The target was a DNA-binding protein with this sequence: MTPNYYDWAVKYLDNATIDMNAHETINYLREVSHYGAKGRKRLNTDIHFFVTNVFDNHHQDILQALLTIPNAGIMMATWKDDFKEEAVCYVFEIVAGIMADELEEALKN

The starting binder was a 75-residue minibinder: SDREELRRIFEAAQRLVESGASRELVIAILAIVAVGIRRRARERRERGEEDPEEEEEDEELEEEVRELARSFLRQ

The predicted pose of the binder on its target:
């Protein structure tokens, strides 16, 4: 149905920075990668779509992996919609950091 | 403790990487660990139960999570 959520995050961040120059883009991406939960505010509208299409599509695989891990039972109680949204924000933090690193490296040469 | 459980979930993510599990599954589990750490720290602060040793351990685990996630995604 949809591309994987990593590719989705890259596409979203590319679109969010489409009108920015390279330095503005790096600054934006570093802000996303540093903020943790603050990145969630900037992605608010699209997070629900991403949660639905990515986490819900993989829900059983994630649940099964967590249930088979010793002592992970308590953590399963945190598997709720707002937790999923926060987890999606974390993915965007990582992707933004990678994109910023790649852009900075490209500018060195 | 809850931190020990988060550490064990992180270690399970490492084993999933070694077994060739999908990028989506591994990153989702790593994100779950990271959010778990952040929520536990928030709860301690709200209760006024700050503990520098636990905060340092949480920061170390979150950095390990970040490094694995970045390494795995750049490949």

The site was largely helical and hydrophobic. Binder helix 2 lay across its middle, from target Tyr5, Phe55 and Ile62 to Trp79, Tyr90 and an acidic edge formed by Asp82, Glu86 and Glu93. Helix 1 met the target around Ile69 and Met75, and helix 3 ran along target Ile94 and Ile98. All structures, and all judgments of whether binding rose, fell or held, were computed rather than measured.

## Design 1: S22D+L25V+A69I

With S22D+L25V+A69I the modelled interaction got stronger, and this became the parent sequence. On binder helix 3, Ile69 reached target Tyr90 as well as Ile94, which alanine had already touched, and binder Glu62 gained a hydrogen bond to Tyr90. On helix 2, Val25 kept target Ile62 and exchanged Ala65 for His58, which the binder's loop residue Asp22 only grazed. Better coverage of Tyr90 may have helped, but no substitution was tested alone.

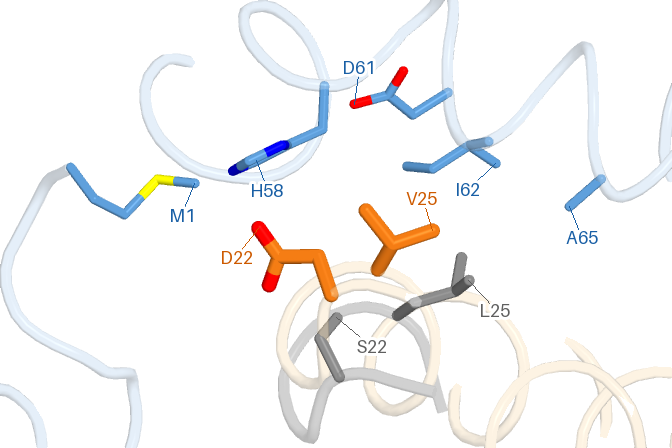
L25V and S22D are shown near target His58, Asp61, Ile62 and Ala65, with old side chains gray, new ones orange and target residues blue. Each close-up shows one of several predicted models, with close polar atoms joined by dashes; the description keeps to bonds found in a majority of the models.

## Design 2: E24S+V35T+E62I

E24S+V35T+E62I came out far behind in the prediction and was dropped. On helix 2, Ser24 lost the glutamate's packing against target Asn4 and Tyr5 and its hydrogen bond to the Tyr5 backbone. Binder Thr35 kept the valine's neighbours but brought a hydroxyl beside target Phe83 and Ala87. Binder Ile62 still touched Tyr90 but could hydrogen-bond to it only through backbone. Any of these might have been costly.

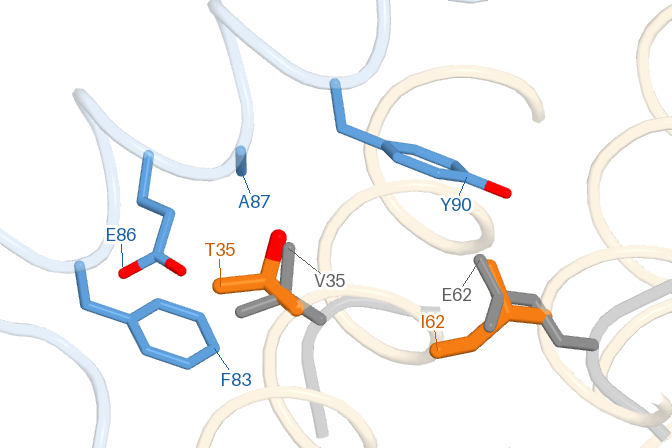
V35T and E62I are shown with target Phe83, Glu86, Ala87 and Tyr90.

## Design 3: E5V

E5V gave a better predicted binder and was carried forward. The glutamate on helix 1 had only brushed target Asn71 and Ala72, whereas valine settled against both and against Met75. Binder Asp2 and Leu6 also gained contact with Met75. A compact nonpolar side chain probably let this end of the helix sit closer to a patch poorly suited to a charge.

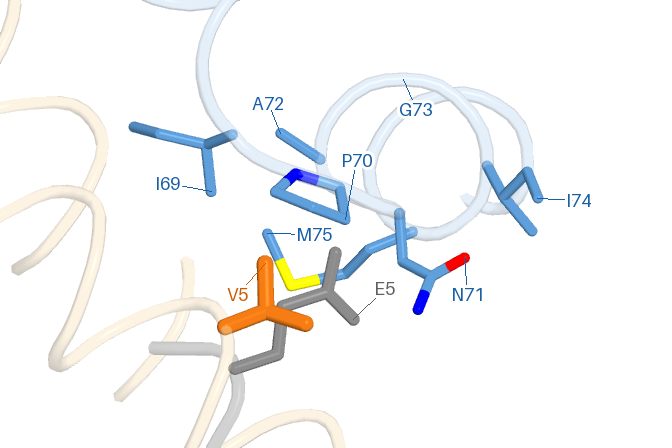
E5V is shown with the target stretch from Ile69 to Met75.

## Design 4: I9M+R23P

I9M+R23P scored about level with the parent sequence, which stayed in place. On helix 1, Met9 retained the isoleucine's contacts with target Leu66 and Ile69 but lost Ala72. Binder Arg23 had only skimmed target Asn4 and Tyr6, and proline made no lasting contact. Proline is often tolerated at the start of a helix, where this one sat.

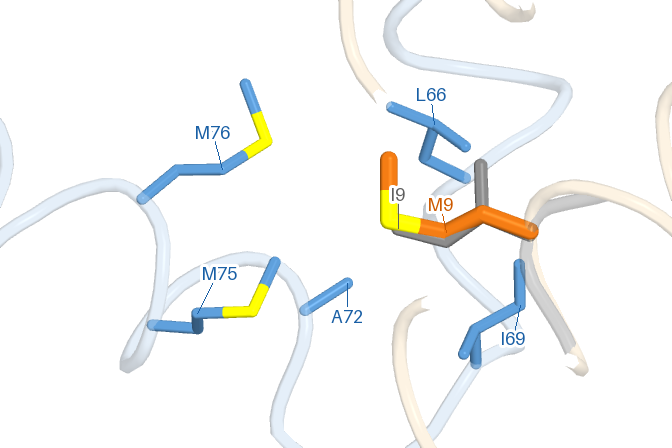
I9M is shown among target Leu66, Ile69, Ala72 and Met75.

## Design 5: V25L+V65R

The modelled interaction weakened with V25L+V65R, and neither was kept. Restoring binder Leu25 preserved contact with target Asp61 and Ile62 but gave up His58. On helix 3, Arg65 hardly reached target Tyr90, much like the valine before it. Farther away, binder Asp2 and Val5 came off target Met75, suggesting a shift in pose that either substitution could have caused.

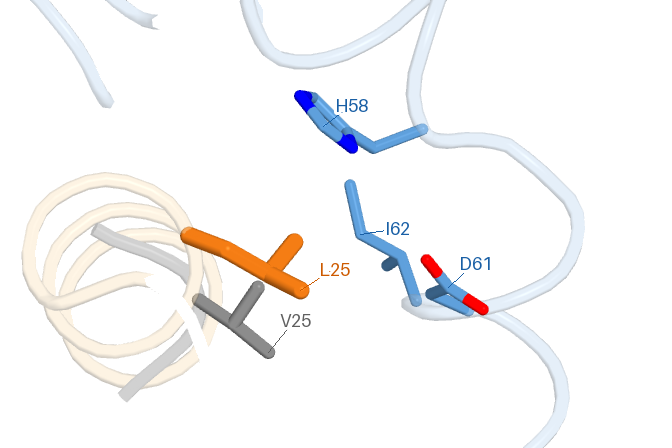
V25L is shown beside target His58, Asp61 and Ile62.

## Design 6: R8Q

R8Q left predicted binding essentially unchanged and was not adopted. Arginine on helix 1 had lightly touched target Ile69 and Pro70, while glutamine rested more fully on Ile69. Neither the charge nor the closer contact seemed to matter much here.

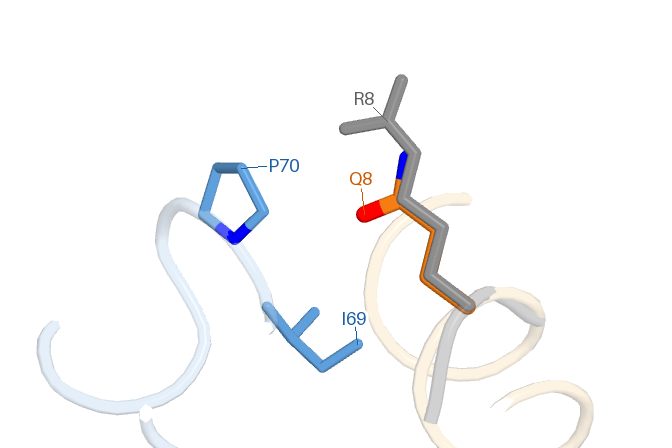
R8Q is shown next to target Ile69 and Pro70.

## Design 7: A31M

A31M scored below the parent sequence and was discarded. In the middle of helix 2, alanine had sat against target Ala87, and methionine reached Val54, Phe55 and Val91 too. However, binder Val25 lost target Ile62, binder Ile27 lost Val91, and binder Arg39 lost its salt bridge to Asp82. The larger side chain probably made its contacts by wedging the rest of the helix away.

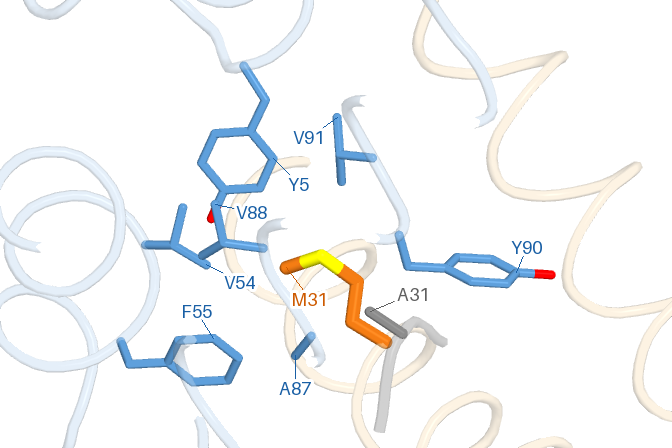
A31M is shown among target Val54, Phe55, Ala87 and Val91.

## Design 8: I9M+A28S

I9M+A28S came out ahead in the prediction and became the parent sequence. On helix 2, Ser28 kept the alanine's packing against target Phe55 and Ile62 and added a hydrogen bond to Tyr5. Binder Met9 again held target Leu66 and Ile69 while losing Ala72. Since I9M had made little difference alongside R23P, the small added hydroxyl was the likelier source of the gain, though it was not tested separately.

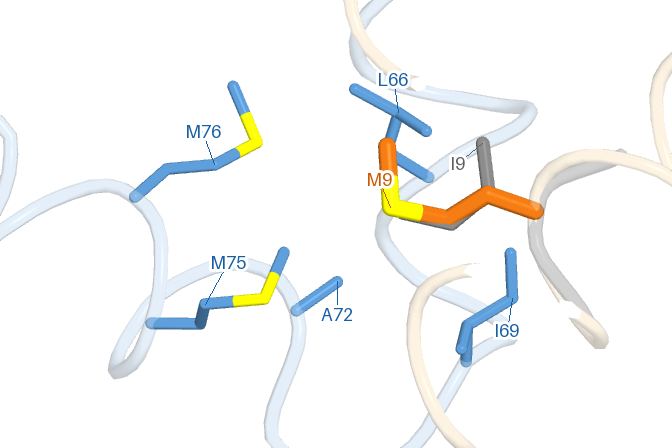
I9M is shown with target Leu66, Ile69, Ala72 and Met76.

## Design 9: E24D+G36A

E24D+G36A was a poorer predicted binder and was set aside. Binder Asp24 kept the hydrogen bond to the target's Tyr5 backbone and added contacts with Val54 and His58. Farther along helix 2, Ala36 traded glycine's faint contact with target Trp79 for an equally faint one with Phe83. Binder Arg39 lost its hydrogen bond to the Trp79 backbone, but the contacts at the substituted positions did not explain the decline.

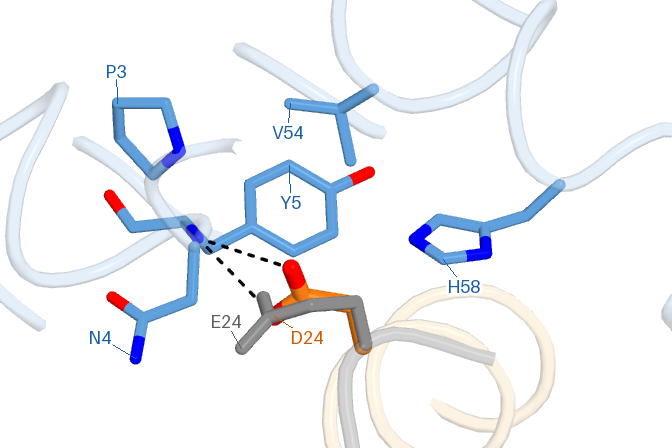
E24D is shown with target Asn4, Tyr5, Val54 and His58.

## Design 10: E62D+R66I+I69L

E62D+R66I+I69L fell behind in the prediction, so the parent sequence stood. Each of these helix 3 positions gave something up. The shorter Asp62 lost the hydrogen bond to target Tyr90. Binder Arg66 and Ile69 had each spanned target Tyr90 and Ile94, but Ile66 touched only Ile94 and Leu69 only Tyr90. Reach and shape appeared to matter on this surface.

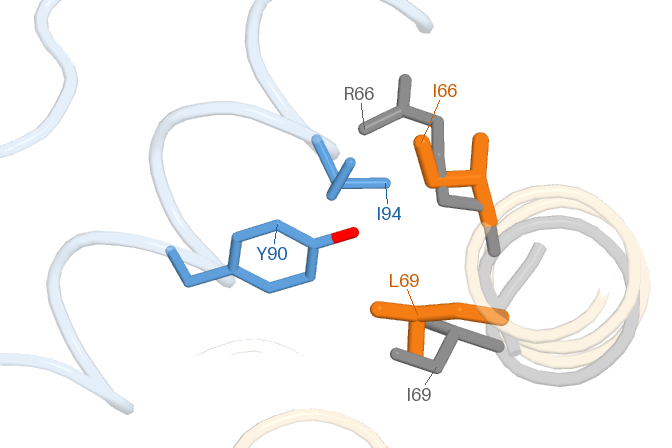
I69L and R66I are shown against target Tyr90 and Ile94.

## Design 11: E24Y+I27V

E24Y+I27V weakened the modelled interaction and was not retained. Binder Tyr24 spread over more of the target, including Val54 and His58, and hydrogen-bonded to the backbone of Pro3 instead of Tyr5. A turn along helix 2, Val27 kept target Tyr5 but lost Val91, while binder Leu73 left Ile94 and Val95. Those hydrophobic losses may have outweighed anything the ring added.

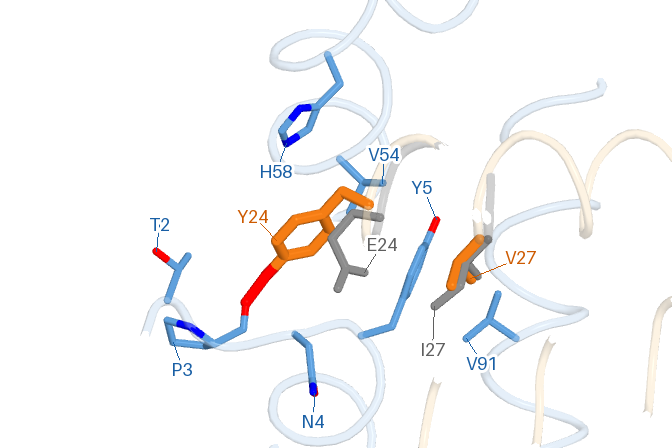
E24Y and I27V are shown with target Pro3, Tyr5, His58 and Val91.

## Design 12: R8V+R38K+R39M

R8V+R38K+R39M scored below the parent sequence and was dropped. Binder Val8 still touched target Ile69. On helix 2, Lys38 stayed against target Tyr90 but lost the salt bridge to Glu93. Binder Met39 stayed against Trp79 but lost the hydrogen bond to its backbone and the bridges to Asp82 and Glu86. Poorer pairing with the target's acidic edge was the most plausible cause.

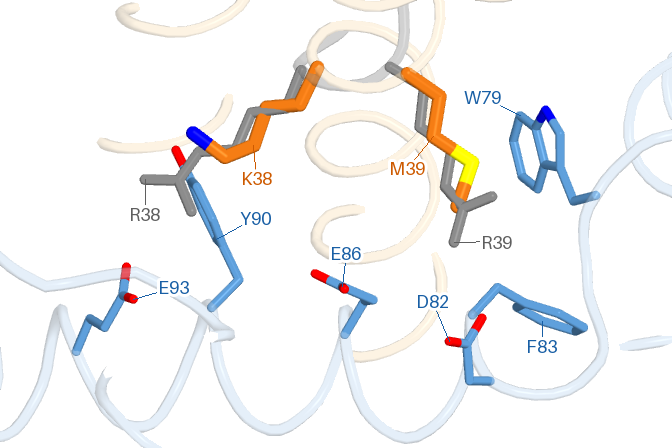
R39M and R38K are shown with target Trp79, Asp82, Glu86, Tyr90 and Glu93.

## Design 13: I27Y+R39W

I27Y+R39W produced a far poorer predicted binder, which was discarded. Binder Tyr27 touched target Tyr6 in place of Tyr5 and Val91. Binder Trp39 lay against Phe83 and hydrogen-bonded to Glu86, but could not form the arginine's salt bridges. The hydrogen bonds from binder Ser28 to target Tyr5 and binder Glu62 to Tyr90 also disappeared, as though the added bulk had unseated the binder.

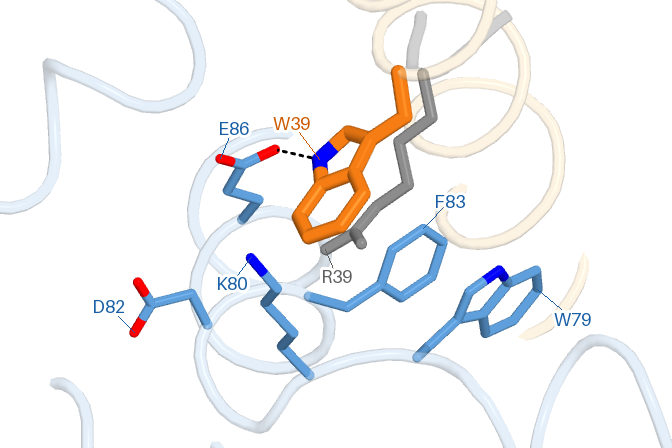
R39W is shown with target Trp79, Asp82, Phe83 and Glu86.

## Design 14: R8L+A34P

The prediction put R8L+A34P behind the parent sequence, which was kept. Binder Leu8 touched target Ile69 and binder Pro34 touched Tyr90, as their predecessors had, so the contacts offered no explanation. Proline in the body of helix 2 would remove a backbone hydrogen bond and may have strained it.

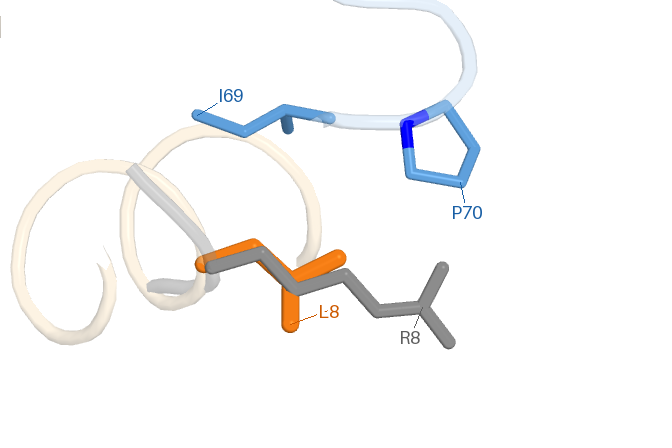
R8L is shown beside target Ile69 and Pro70.

## Design 15: I27V

I27V alone made the modelled interaction weaker and was not adopted. Valine still contacted target Tyr5 and Val91, but as in design 11, binder Leu73 lost Ile94 and Val95 and binder Arg74 lost its packing against Tyr6. The isoleucine's extra carbon may have helped seat the end of helix 3.

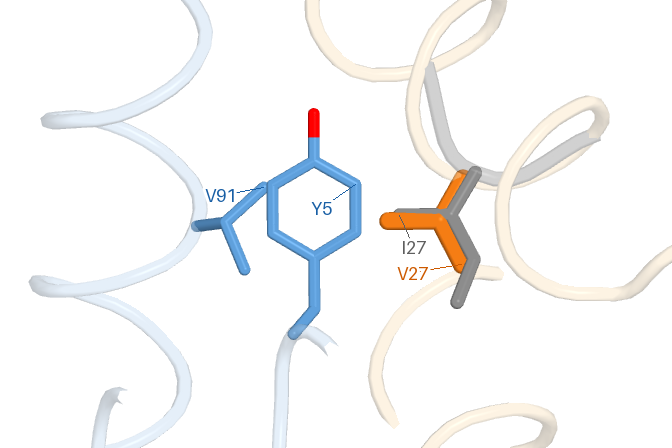
I27V is shown with target Tyr5 and Val91.

## Design 16: R8Q

R8Q, now tried on the design 8 sequence, again scored about even and was not carried forward. Glutamine lay against target Ile69 just as arginine did, further suggesting that this binder position needed no charge.

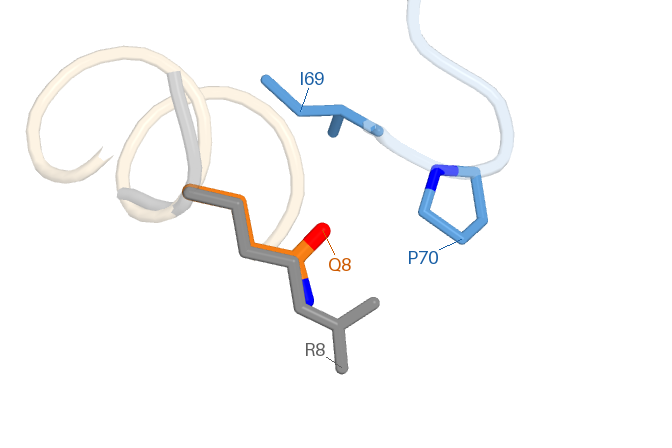
R8Q is shown with target Ile69 and Pro70.

## Design 17: D2R+M9L

D2R+M9L came out behind in the prediction and was dropped. Binder Arg2 lost the aspartate's contact with target Met75, and binder Leu9 kept target Ile69 but lost Leu66. Binder Val5 also parted from Asn71, Ala72 and Met75. Helix 1 seemed to have lifted away, though either substitution could have been responsible.

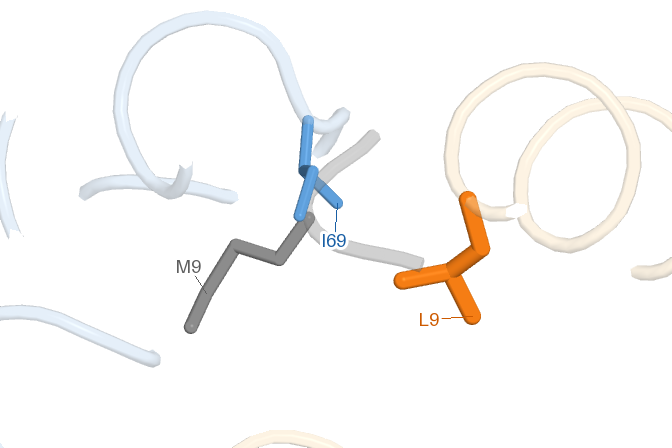
M9L is shown beside target Ile69, with the old binder laid onto the new pose.

## The final sequence

The best overall was design 8, a far better predicted binder than the start, with a confidently modelled interface. It carried E5V+I9M+S22D+L25V+A28S+A69I, accumulated in designs 1, 3 and 8.

Its sequence was: SDREVLRRMFEAAQRLVESGADREVVISILAIVAVGIRRRARERRERGEEDPEEEEEDEELEEEVRELIRSFLRQ

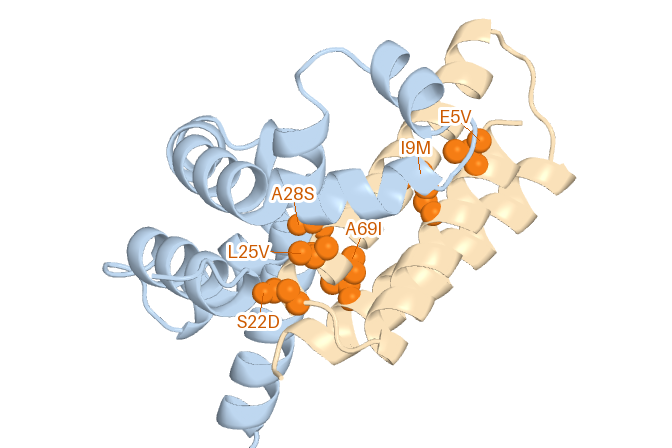
The whole final complex is shown with the target pale blue, the binder pale orange and the side chains that differ from the start as orange spheres.

## What the target wants from a binder

The predictions favored a closely fitted helix 2 as the core of the interface. It carried Ile27 against target Tyr5 and Val91, a small hydrogen-bonding Ser28 beside Tyr5, and a small Ala31 against Ala87. Binder Ile32, never varied, covered target Met76, Trp79 and Phe83. The preferred designs kept binder Glu24 at the target's Tyr5 backbone, and binder Arg38, Arg39 and the unvaried Arg42 opposite the acidic edge.

On the flanks, the predictions favored nonpolar side chains on helix 1, with Val5 near target Met75 and methionine or isoleucine at position 9 near Leu66. Position 8 accepted arginine or glutamine. On helix 3, they favored Glu62 hydrogen-bonding to target Tyr90, with binder Arg66 and Ile69 spanning Tyr90 and Ile94.

The clearest things to avoid in the binder, each isolated by a single substitution, were glutamate at position 5, the shorter valine at 27 and the bulk of methionine at 31. Combined substitutions argued less directly against replacing Glu24 or the salt-bridging arginines, shortening Glu62, putting an aromatic ring at 27, or placing proline in the middle of helix 2. Extra contacts at one position often failed to improve predicted binding when others were lost around them.